User: The target is the antitoxin of a RelE/RelB toxin-antitoxin system from Thermoactinomyces.

Target sequence: MQALLATEVRRNWSSVFDSVVRQKPQPIRKNRDHAWLINDQQLKDVLSRYRFTLKYEVDETGAYCGYLEEIDIVCDAPNLKELKKEVACDLIEYAKEYMEDFQLYYVAPNRKKHFPYVLHVLNQNNIQEVAALLDAEMEGA

Starting minibinder: MKKKEVRLYVAKNSKLSEENKKKIIEIVKKSKSFEELAEKLKNFFYELLGPGVPIRVKIRKDSLIVTVFNKRIIRLFIYSKKGKIYVKLSD

Predicted complex (target, then binder):
């Protein structure tokens, strides 16, 4: 697939945007720099496997204590439904911070691998969609 | 009934020593505000990692986020809920 020059994209923006939305991704170049335009649904398809494993246990007080295997998030809640909600909220907060300081997070050896998960979280429309990315497993089961 | 109970949650595979985790908890227990807590945690990490390490602090109504931009990023998410203080540590 051939890249369009940045000047061609600017000159033909409406046509390029409509093609990306309706048809297929478009690579763009400016000098030696390369970028892509991709629509939201196709990006969701690319990222669809970046789901989370929520491992949890119930302690002696009845509290649901859980953590994610993929990103280092830990939460405590009175039941599984609230645990998923708390984890989803923490994920959204982390993902926003990741993007706010992207140049620091993306180069860190313990955080670089989080990027596709972070992007997938931010591409969801609401907290319920983020919570739907969690596959809960009781420890010791 | 305990007041100012602190719960520590540590991410899997943390590289911080148990001694340093205990020191962080003591700082949380002794601090009377998120502003004081942030200042004490910054000083703790400056002593641990050197005064040049970048540290970002975000103080919100009921939470504090301290992010230490060492080679490995250390993140502390500290929040108050129903009279308890929760500390989530990841590195």
């Amino acid at each position: 697939m051939q890249a369009l020059l940045a000047t061609e994209v600017r000159r033909n923006w409406s046509s390029v945007f409509d093609s990306v939305v309706r048809q297929k991704p478009q690579p763009i170049r400016k000098n030696r720099d390369h970028a892509w335009l991709i629509n939201d649904q196709q990006l969701k398809d690319v990222l669809s496997r970046y789901r989370f494993t929520l491992k949890y246990e119930v302690d002696e007080t009845g509290a649901y204590c859980g953590y994610l295997e993929e990103i280092d998030i830990v939460c405590d809640a009175p039941n599984l439904k609230e645990l998923k909600k708390e984890v989803a909220c923490d994920l959204i907060e982390y993902a926003k911070e990741y993007m706010e300081d992207f140049q620091l997070y993306y180069v860190a050896p313990n955080r670089k691998k989080h990027f596709p998960y972070v992007l997938h979280v931010l591409n969801q429309n609401n907290i319920q969609e983020v919570a739907a990315l969690l596959d809960a497993e009781m420890e010791g089961a | 009934m305990k007041k100012k109970e602190v719960r520590l949650y540590v991410a899997k595979n943390s590289k911080l020593s148990e001694e340093n985790k205990k020191k962080i908890i003591e700082i949380v227990k002794k601090s009377k505000s998120f502003e004081e807590l942030a200042e004490k945690l910054k000083n703790f990490f400056y002593e641990l990692l050197g005064p040049g390490v970048p540290i970002r602090v975000k103080i919100r109504k009921d939470s504090l986020i301290v992010t230490v931009f060492n080679k490995r990023i250390i993140r502390l998410f500290i929040y108050s809920k129903k009279g308890k203080i929760y500390v989530k540590l990841s590195d």

Model: All structures and binding outcomes here are computed rather than measured.

User: R7K with Y79I on the binder: good idea or bad idea for binding?

Model: Good idea; predicted affinity rises. On the binder's fourth strand, Y79 has no steady contact, whereas I79 packs against target V74, C75 and D76. A compact, branched side chain may suit that target strand better. On the binder's first strand, K7 forms a salt bridge with target E57, replacing those from R7 to target D59 and D76. The pose also shifts, so neither mutation gets sole credit. Both enter the current lead.

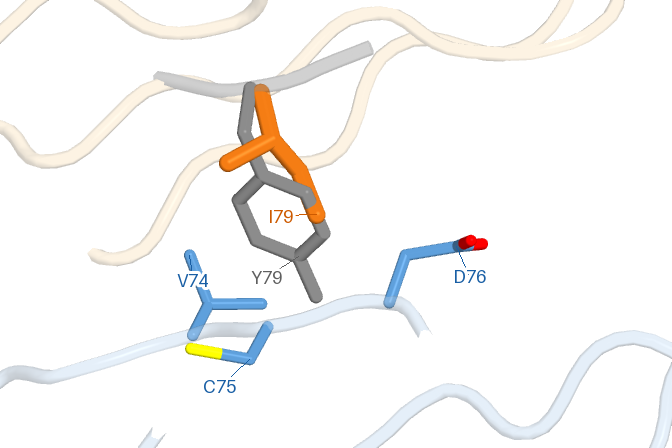
Y79I beside target V74, C75 and D76, with the old binder laid onto the new pose, the old side chain gray, the new one orange and target residues blue. The close-ups each come from a single predicted structure, whose polar contacts are dashed; the text follows the consensus of the predictions, so the two can differ.

User: Is adding N13D and K88R worth synthesizing if my goal is tighter binding?

Model: Likely yes; it is predicted to bind better. Binder loop residue 13 goes from no steady contact to a salt bridge with target K113. On the fifth strand, R88 keeps the lysine's packing on target D72 and V74 and its hydrogen bond to the L68 backbone, and adds target Y67, I73 and the E69 backbone. Arginine's broad tip can donate several hydrogen bonds, which may explain that reach. Both mutations carry forward.

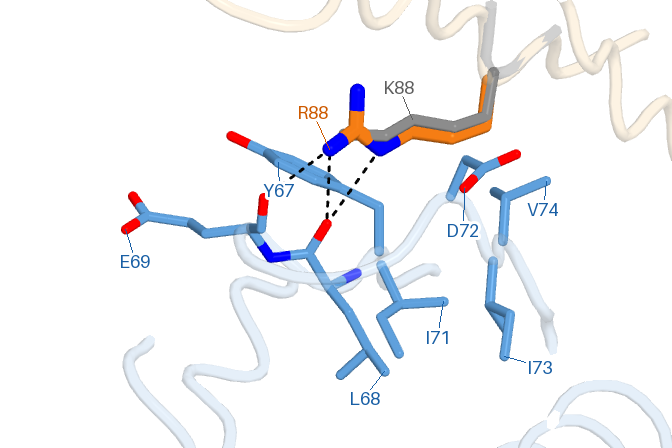
K88R with target Y67, L68, E69 and D72 to V74.

User: Is binding preserved, improved or reduced following K58E and F77Y?

Model: Reduced, in the prediction. On the binder's second strand, K58 pairs with E97 on a target helix, and E58 turns that attraction into likely repulsion. On the fourth strand, Y77 keeps the phenylalanine's packing on target I73, V74 and D90 and adds a hydrogen bond to D90, yet the pair still loses. The current lead stays.

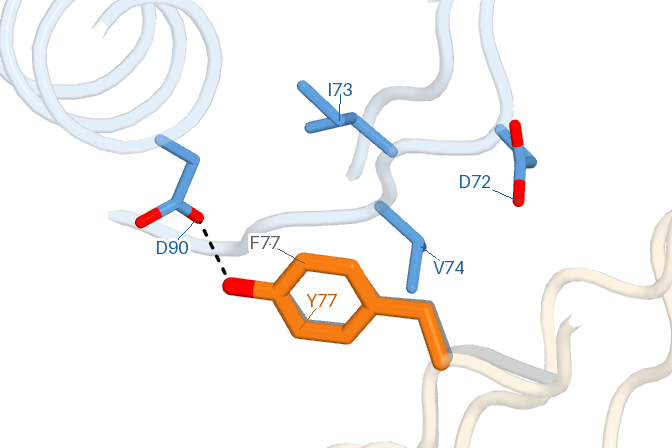
F77Y with target D72, I73, V74 and D90.

User: Do R60V and R75P cost us anything in binding?

Model: Yes, a great deal of predicted binding. V60, in a binder loop, gives up salt bridges to target D90 and E93. On the fourth strand, R75 packs on target Y94 and D72 and holds D72 by both side chain and backbone, while P75 only grazes the target. Proline lacks a backbone NH and may distort the strand, consistent with the shifted pose. Neither is kept.

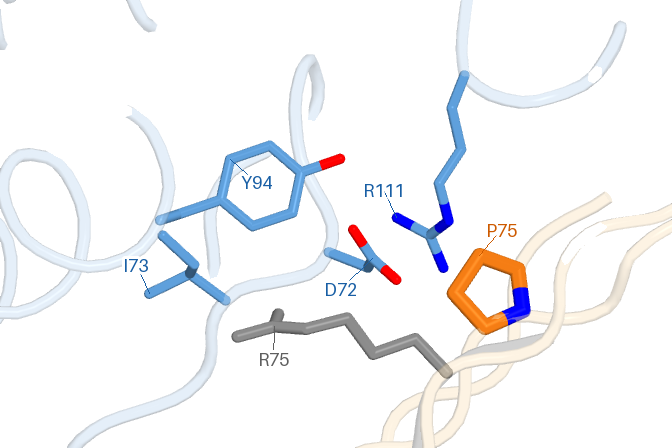
R75P with target D72, I73, Y94 and R111.

User: What verdict would you give R60L with I74L?

Model: Neutral; computed binding is flat, so the current lead stands. L60 loses the same two salt bridges, and binder residue 74 only brushes target R111 either way. The R60 bridges look dispensable, which points toward the proline in the previous step.

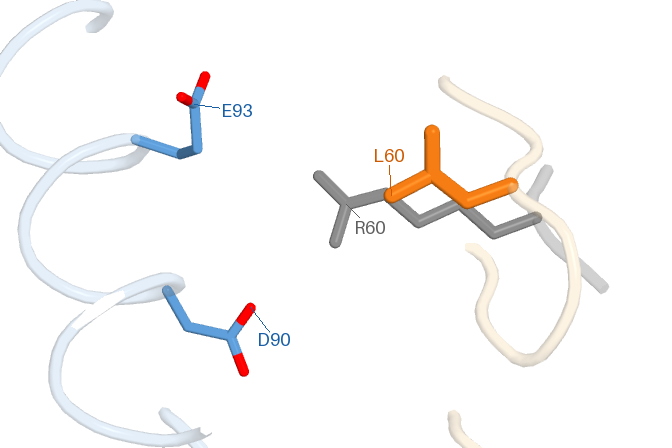
R60L with target D90 and E93.

User: Does the I74W, I79V variant hold the target more tightly?

Model: Seemingly not; its modelled grip stays similar. Even tryptophan at binder position 74 hardly reaches target R111. The shorter V79 keeps target V74 but lets go of C75 and D76, so a smaller branched residue appears tolerable. Neither carries forward.

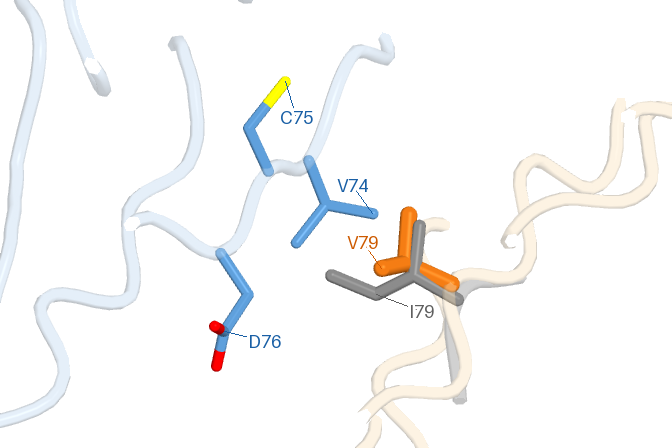
I79V with target V74, C75 and D76.

User: I73D plus K81R: good idea or bad idea?

Model: Bad idea; predicted binding drops sharply. The binder's loop residue I73 nestles against target Y105, A108 and R111, with backbone hydrogen bonds to N110 and R111. D73 merely skims target N110. R81, on the fourth strand, retains the lysine's salt bridge to target D76, so the likelier cause is putting a charge where a hydrophobic side chain packs. The pair is dropped.

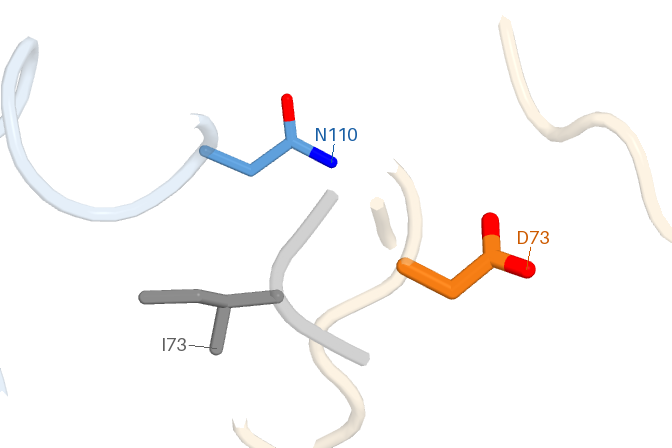
I73D near target N110, with the old binder laid onto the new pose.

User: Is R75F with R88W worth making for tighter binding?

Model: No, it is expected to bind far worse. F75 packs on target D72 and R111 but loses the salt bridge and hydrogen bond to D72, along with the Y94 contact. W88 keeps only target Y67 and V74, losing the bonds to the L68 and E69 backbone. Aromatic bulk apparently cannot replace both arginines' polar contacts, though the blame can't be divided. The current lead remains.

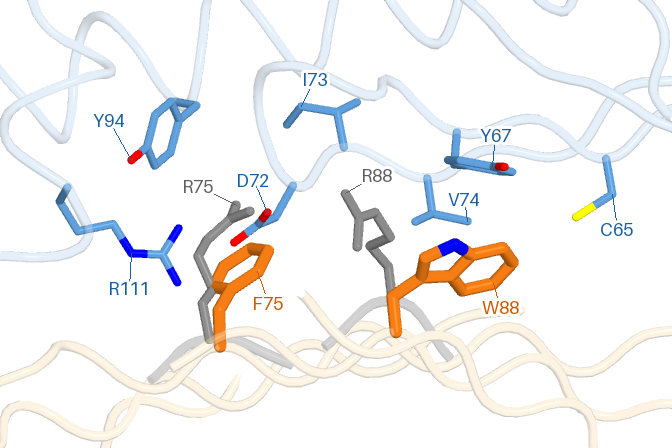
R88W and R75F with target Y67, D72, V74, Y94 and R111.

User: Do K81R and K82R preserve, improve or reduce binding?

Model: They preserve it, as modelled. R81 trades the salt bridge with target D76 for one with E86, while bonding to the D76 backbone. In the adjoining binder loop, R82 reaches target A63 and D76, where K82 has no steady partner. The contacts don't explain why these additions bring no gain, and the pair isn't adopted.

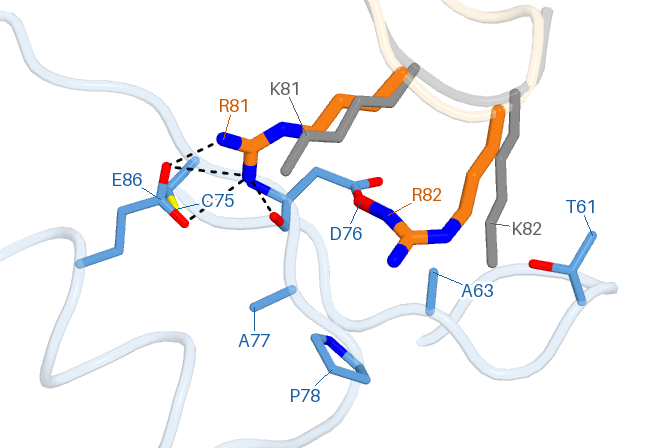
K81R and K82R with target A63, D76 and E86.

User: Is there a binding cost to R88M with D91H?

Model: No predicted cost, but no gain to keep either. M88 loses the hydrogen bonds to the target backbone yet still packs on target Y67, D72 and V74. At the binder's tail, H91 loses the backbone bond to target N110. Position 88 seems able to manage with a long, flexible, uncharged chain.

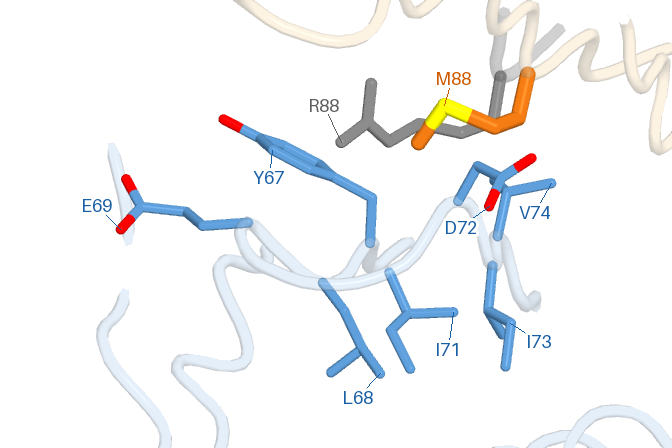
R88M with target Y67, L68, E69 and D72 to V74.

User: What is your verdict on K81R with S90G?

Model: Favourable; predicted binding goes up. R81 keeps the packing and salt bridge with target D76, and adds a bridge to D59 and a hydrogen bond to T61. G90 gives up serine's packing on target D72 but keeps the backbone bond to R111. Since K81R brings no gain alongside K82R, the benefit may come from glycine's flexibility, or from R81 finding these partners without a competing arginine next door. Both join the current lead.

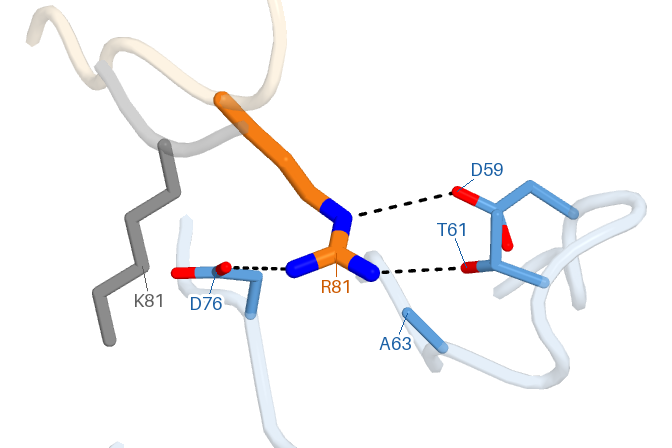
K81R with target D59, T61, A63 and D76.

User: Does the I79Y, R88H variant grip more tightly?

Model: Seemingly not; its modelled grip loosens greatly. Restored Y79 makes only glancing contact with target V74, C75 and D76, where isoleucine packs well. The shorter H88 bonds to the target's D72 backbone but loses Y67, L68 and E69. This fits a preference for a compact residue at 79 and a long one at 88, without separating the two. Both are discarded.

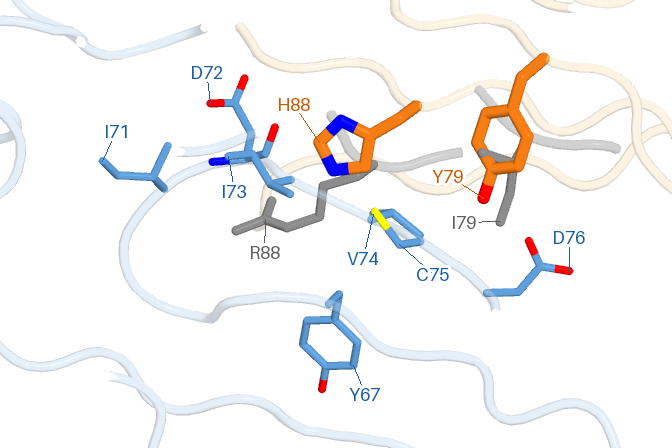
R88H and I79Y with target Y67 and I71 to D76.

User: R60T and F77H: good idea or bad idea?

Model: Neither, really. Predicted binding holds steady, as does the current lead. T60 again suggests the bridges to target D90 and E93 can be spared. H77 leaves target D90 but still packs on target I73 and V74 and bonds to the V74 backbone, so a smaller ring seems acceptable.

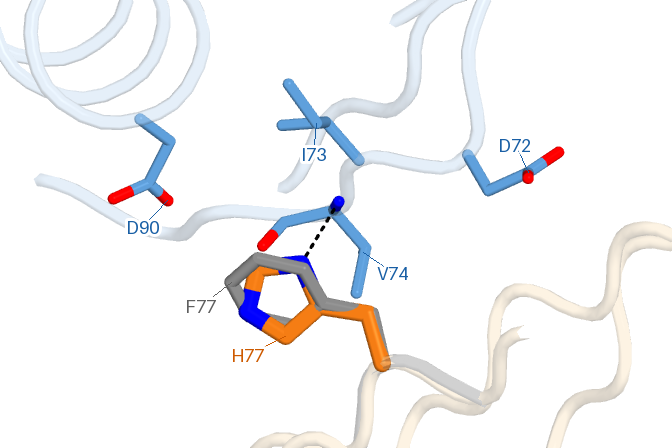
F77H with target D72, I73, V74 and D90.

User: Would K7Y with I73D be worth synthesizing?

Model: No, the prediction is far worse, and the binder has no reliable placement, so the new contacts can't be read. The mutations remove K7's bridge to target E57 and the side chain that packs on target L104, Y105, A108 and R111. A second large loss involving I73D strengthens the suspicion against it. Neither is retained.

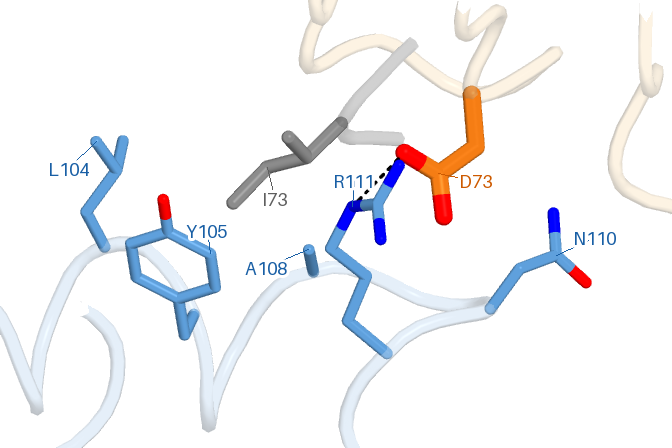
I73D with target L104, Y105, A108, N110 and R111.

User: After K58N and R72F, is binding preserved, improved or reduced?

Model: Predicted to be preserved, leaving the current lead unchanged. N58 loses the bridges to target E93 and E97, though binder R56 picks up E97. In the binder loop, F72 packs on target P109 and N110 just as arginine does, so that contact doesn't appear to need a charge.

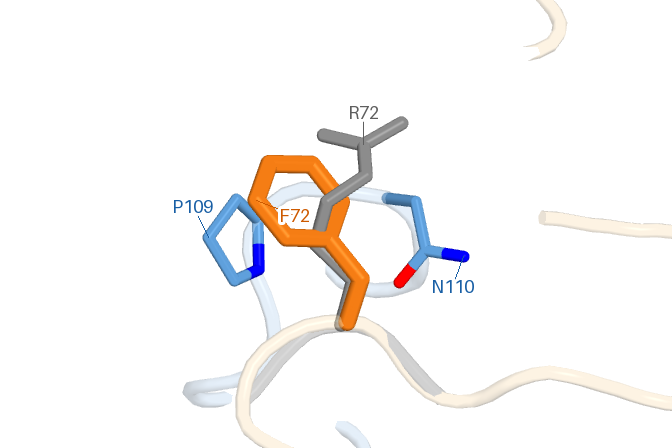
R72F with target P109 and N110.

User: Do F77Y and G90P cost us any binding?

Model: Yes, computed binding falls. Y77 again adds a hydrogen bond to target D90. P90 loses glycine's backbone bond to target R111, as might be expected of a rigid residue with no NH. Either could be responsible, and neither is kept.

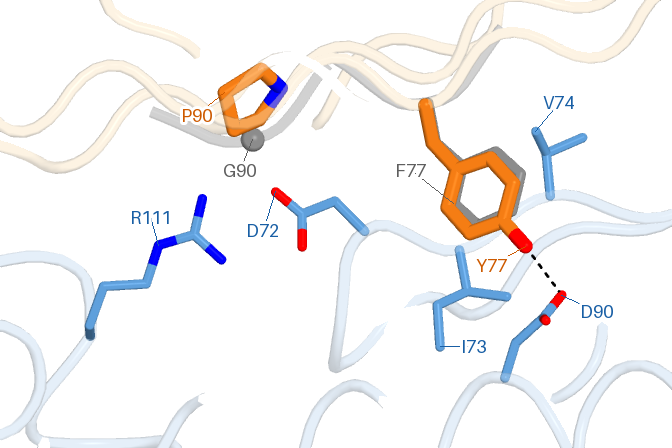
F77Y and G90P with target D72, I73, V74, D90 and R111.

User: What verdict do K58E and F69M get?

Model: Strongly unfavourable; predicted binding goes far down. E58 swaps two salt bridges for a like charge near target E97. In the binder loop, F69 covers target L104 and Y105, while M69 reaches only L104. Since neutral N58 is tolerated, repulsion and lost aromatic packing are likelier causes than the missing bridges. The current lead stands.

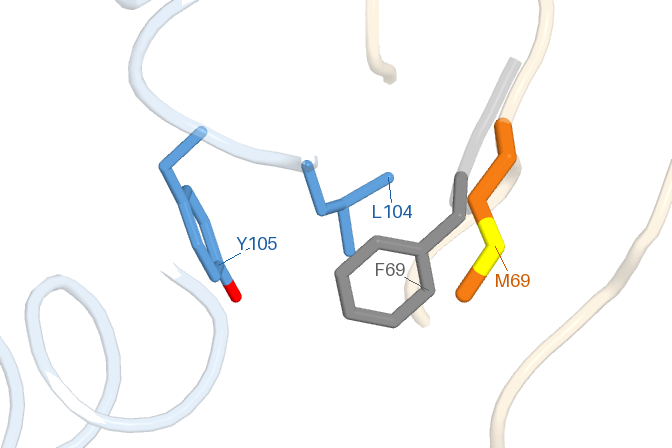
F69M with target L104 and Y105.

User: Does the F77Y, D91E variant hold on more tightly?

Model: Seemingly not; its predicted grip loosens, so it is set aside. E91 loses the backbone bond to target N110, and Y77 once more bonds to target D90. That N110 bond also disappears with D91H at no apparent cost, whereas every variant carrying Y77 does worse. The hydroxyl may fit poorly, although F77Y is never tested alone.

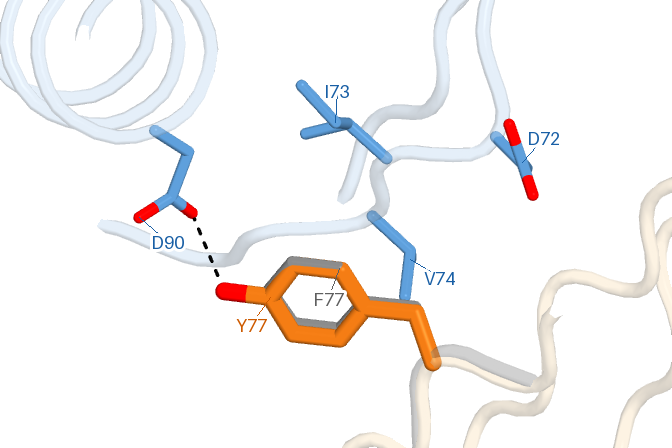
F77Y with target D72, I73, V74 and D90.

User: Which design is best overall?

Model: The one carrying R7K, N13D, Y79I, K81R, K88R and S90G. It is predicted to bind far better than the start, with a confidently modelled interface.

Final sequence: MKKKEVKLYVAKDSKLSEENKKKIIEIVKKSKSFEELAEKLKNFFYELLGPGVPIRVKIRKDSLIVTVFNKRIIRLFIISRKGKIYVRLGD

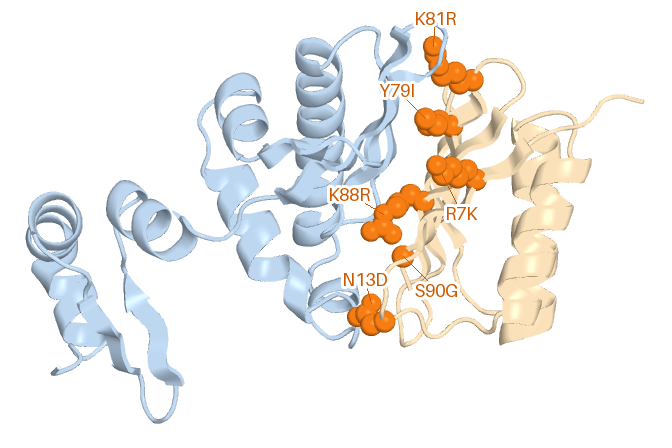
The whole final complex, with the target pale blue, the binder pale orange and side chains that differ from the start as orange spheres.

User: What does this target want from a binder?

Model: The predictions favor hydrophobic packing flanked by complementary charges, though paired mutations make each assignment an inference. Binder F69 and I73 cover the target patch from L104 to R111. Along target D72 to D76, the binder does best with arginine at 75, phenylalanine or histidine at 77, a compact branched residue at 79, and a long, flexible chain such as arginine at 88. Around these, binder K7 and R81 meet the target's acidic E57, D59 and D76, binder D13 meets target K113, and binder G90 bonds to the backbone near the patch at target R111. Binder positions 60, 72 and 74 look forgiving.

The predictions argue against acidic residues at binder positions 58 and 73, proline at 75 or 90, tyrosine at 77 or 79, and replacing the arginines at 75 and 88 with aromatic rings.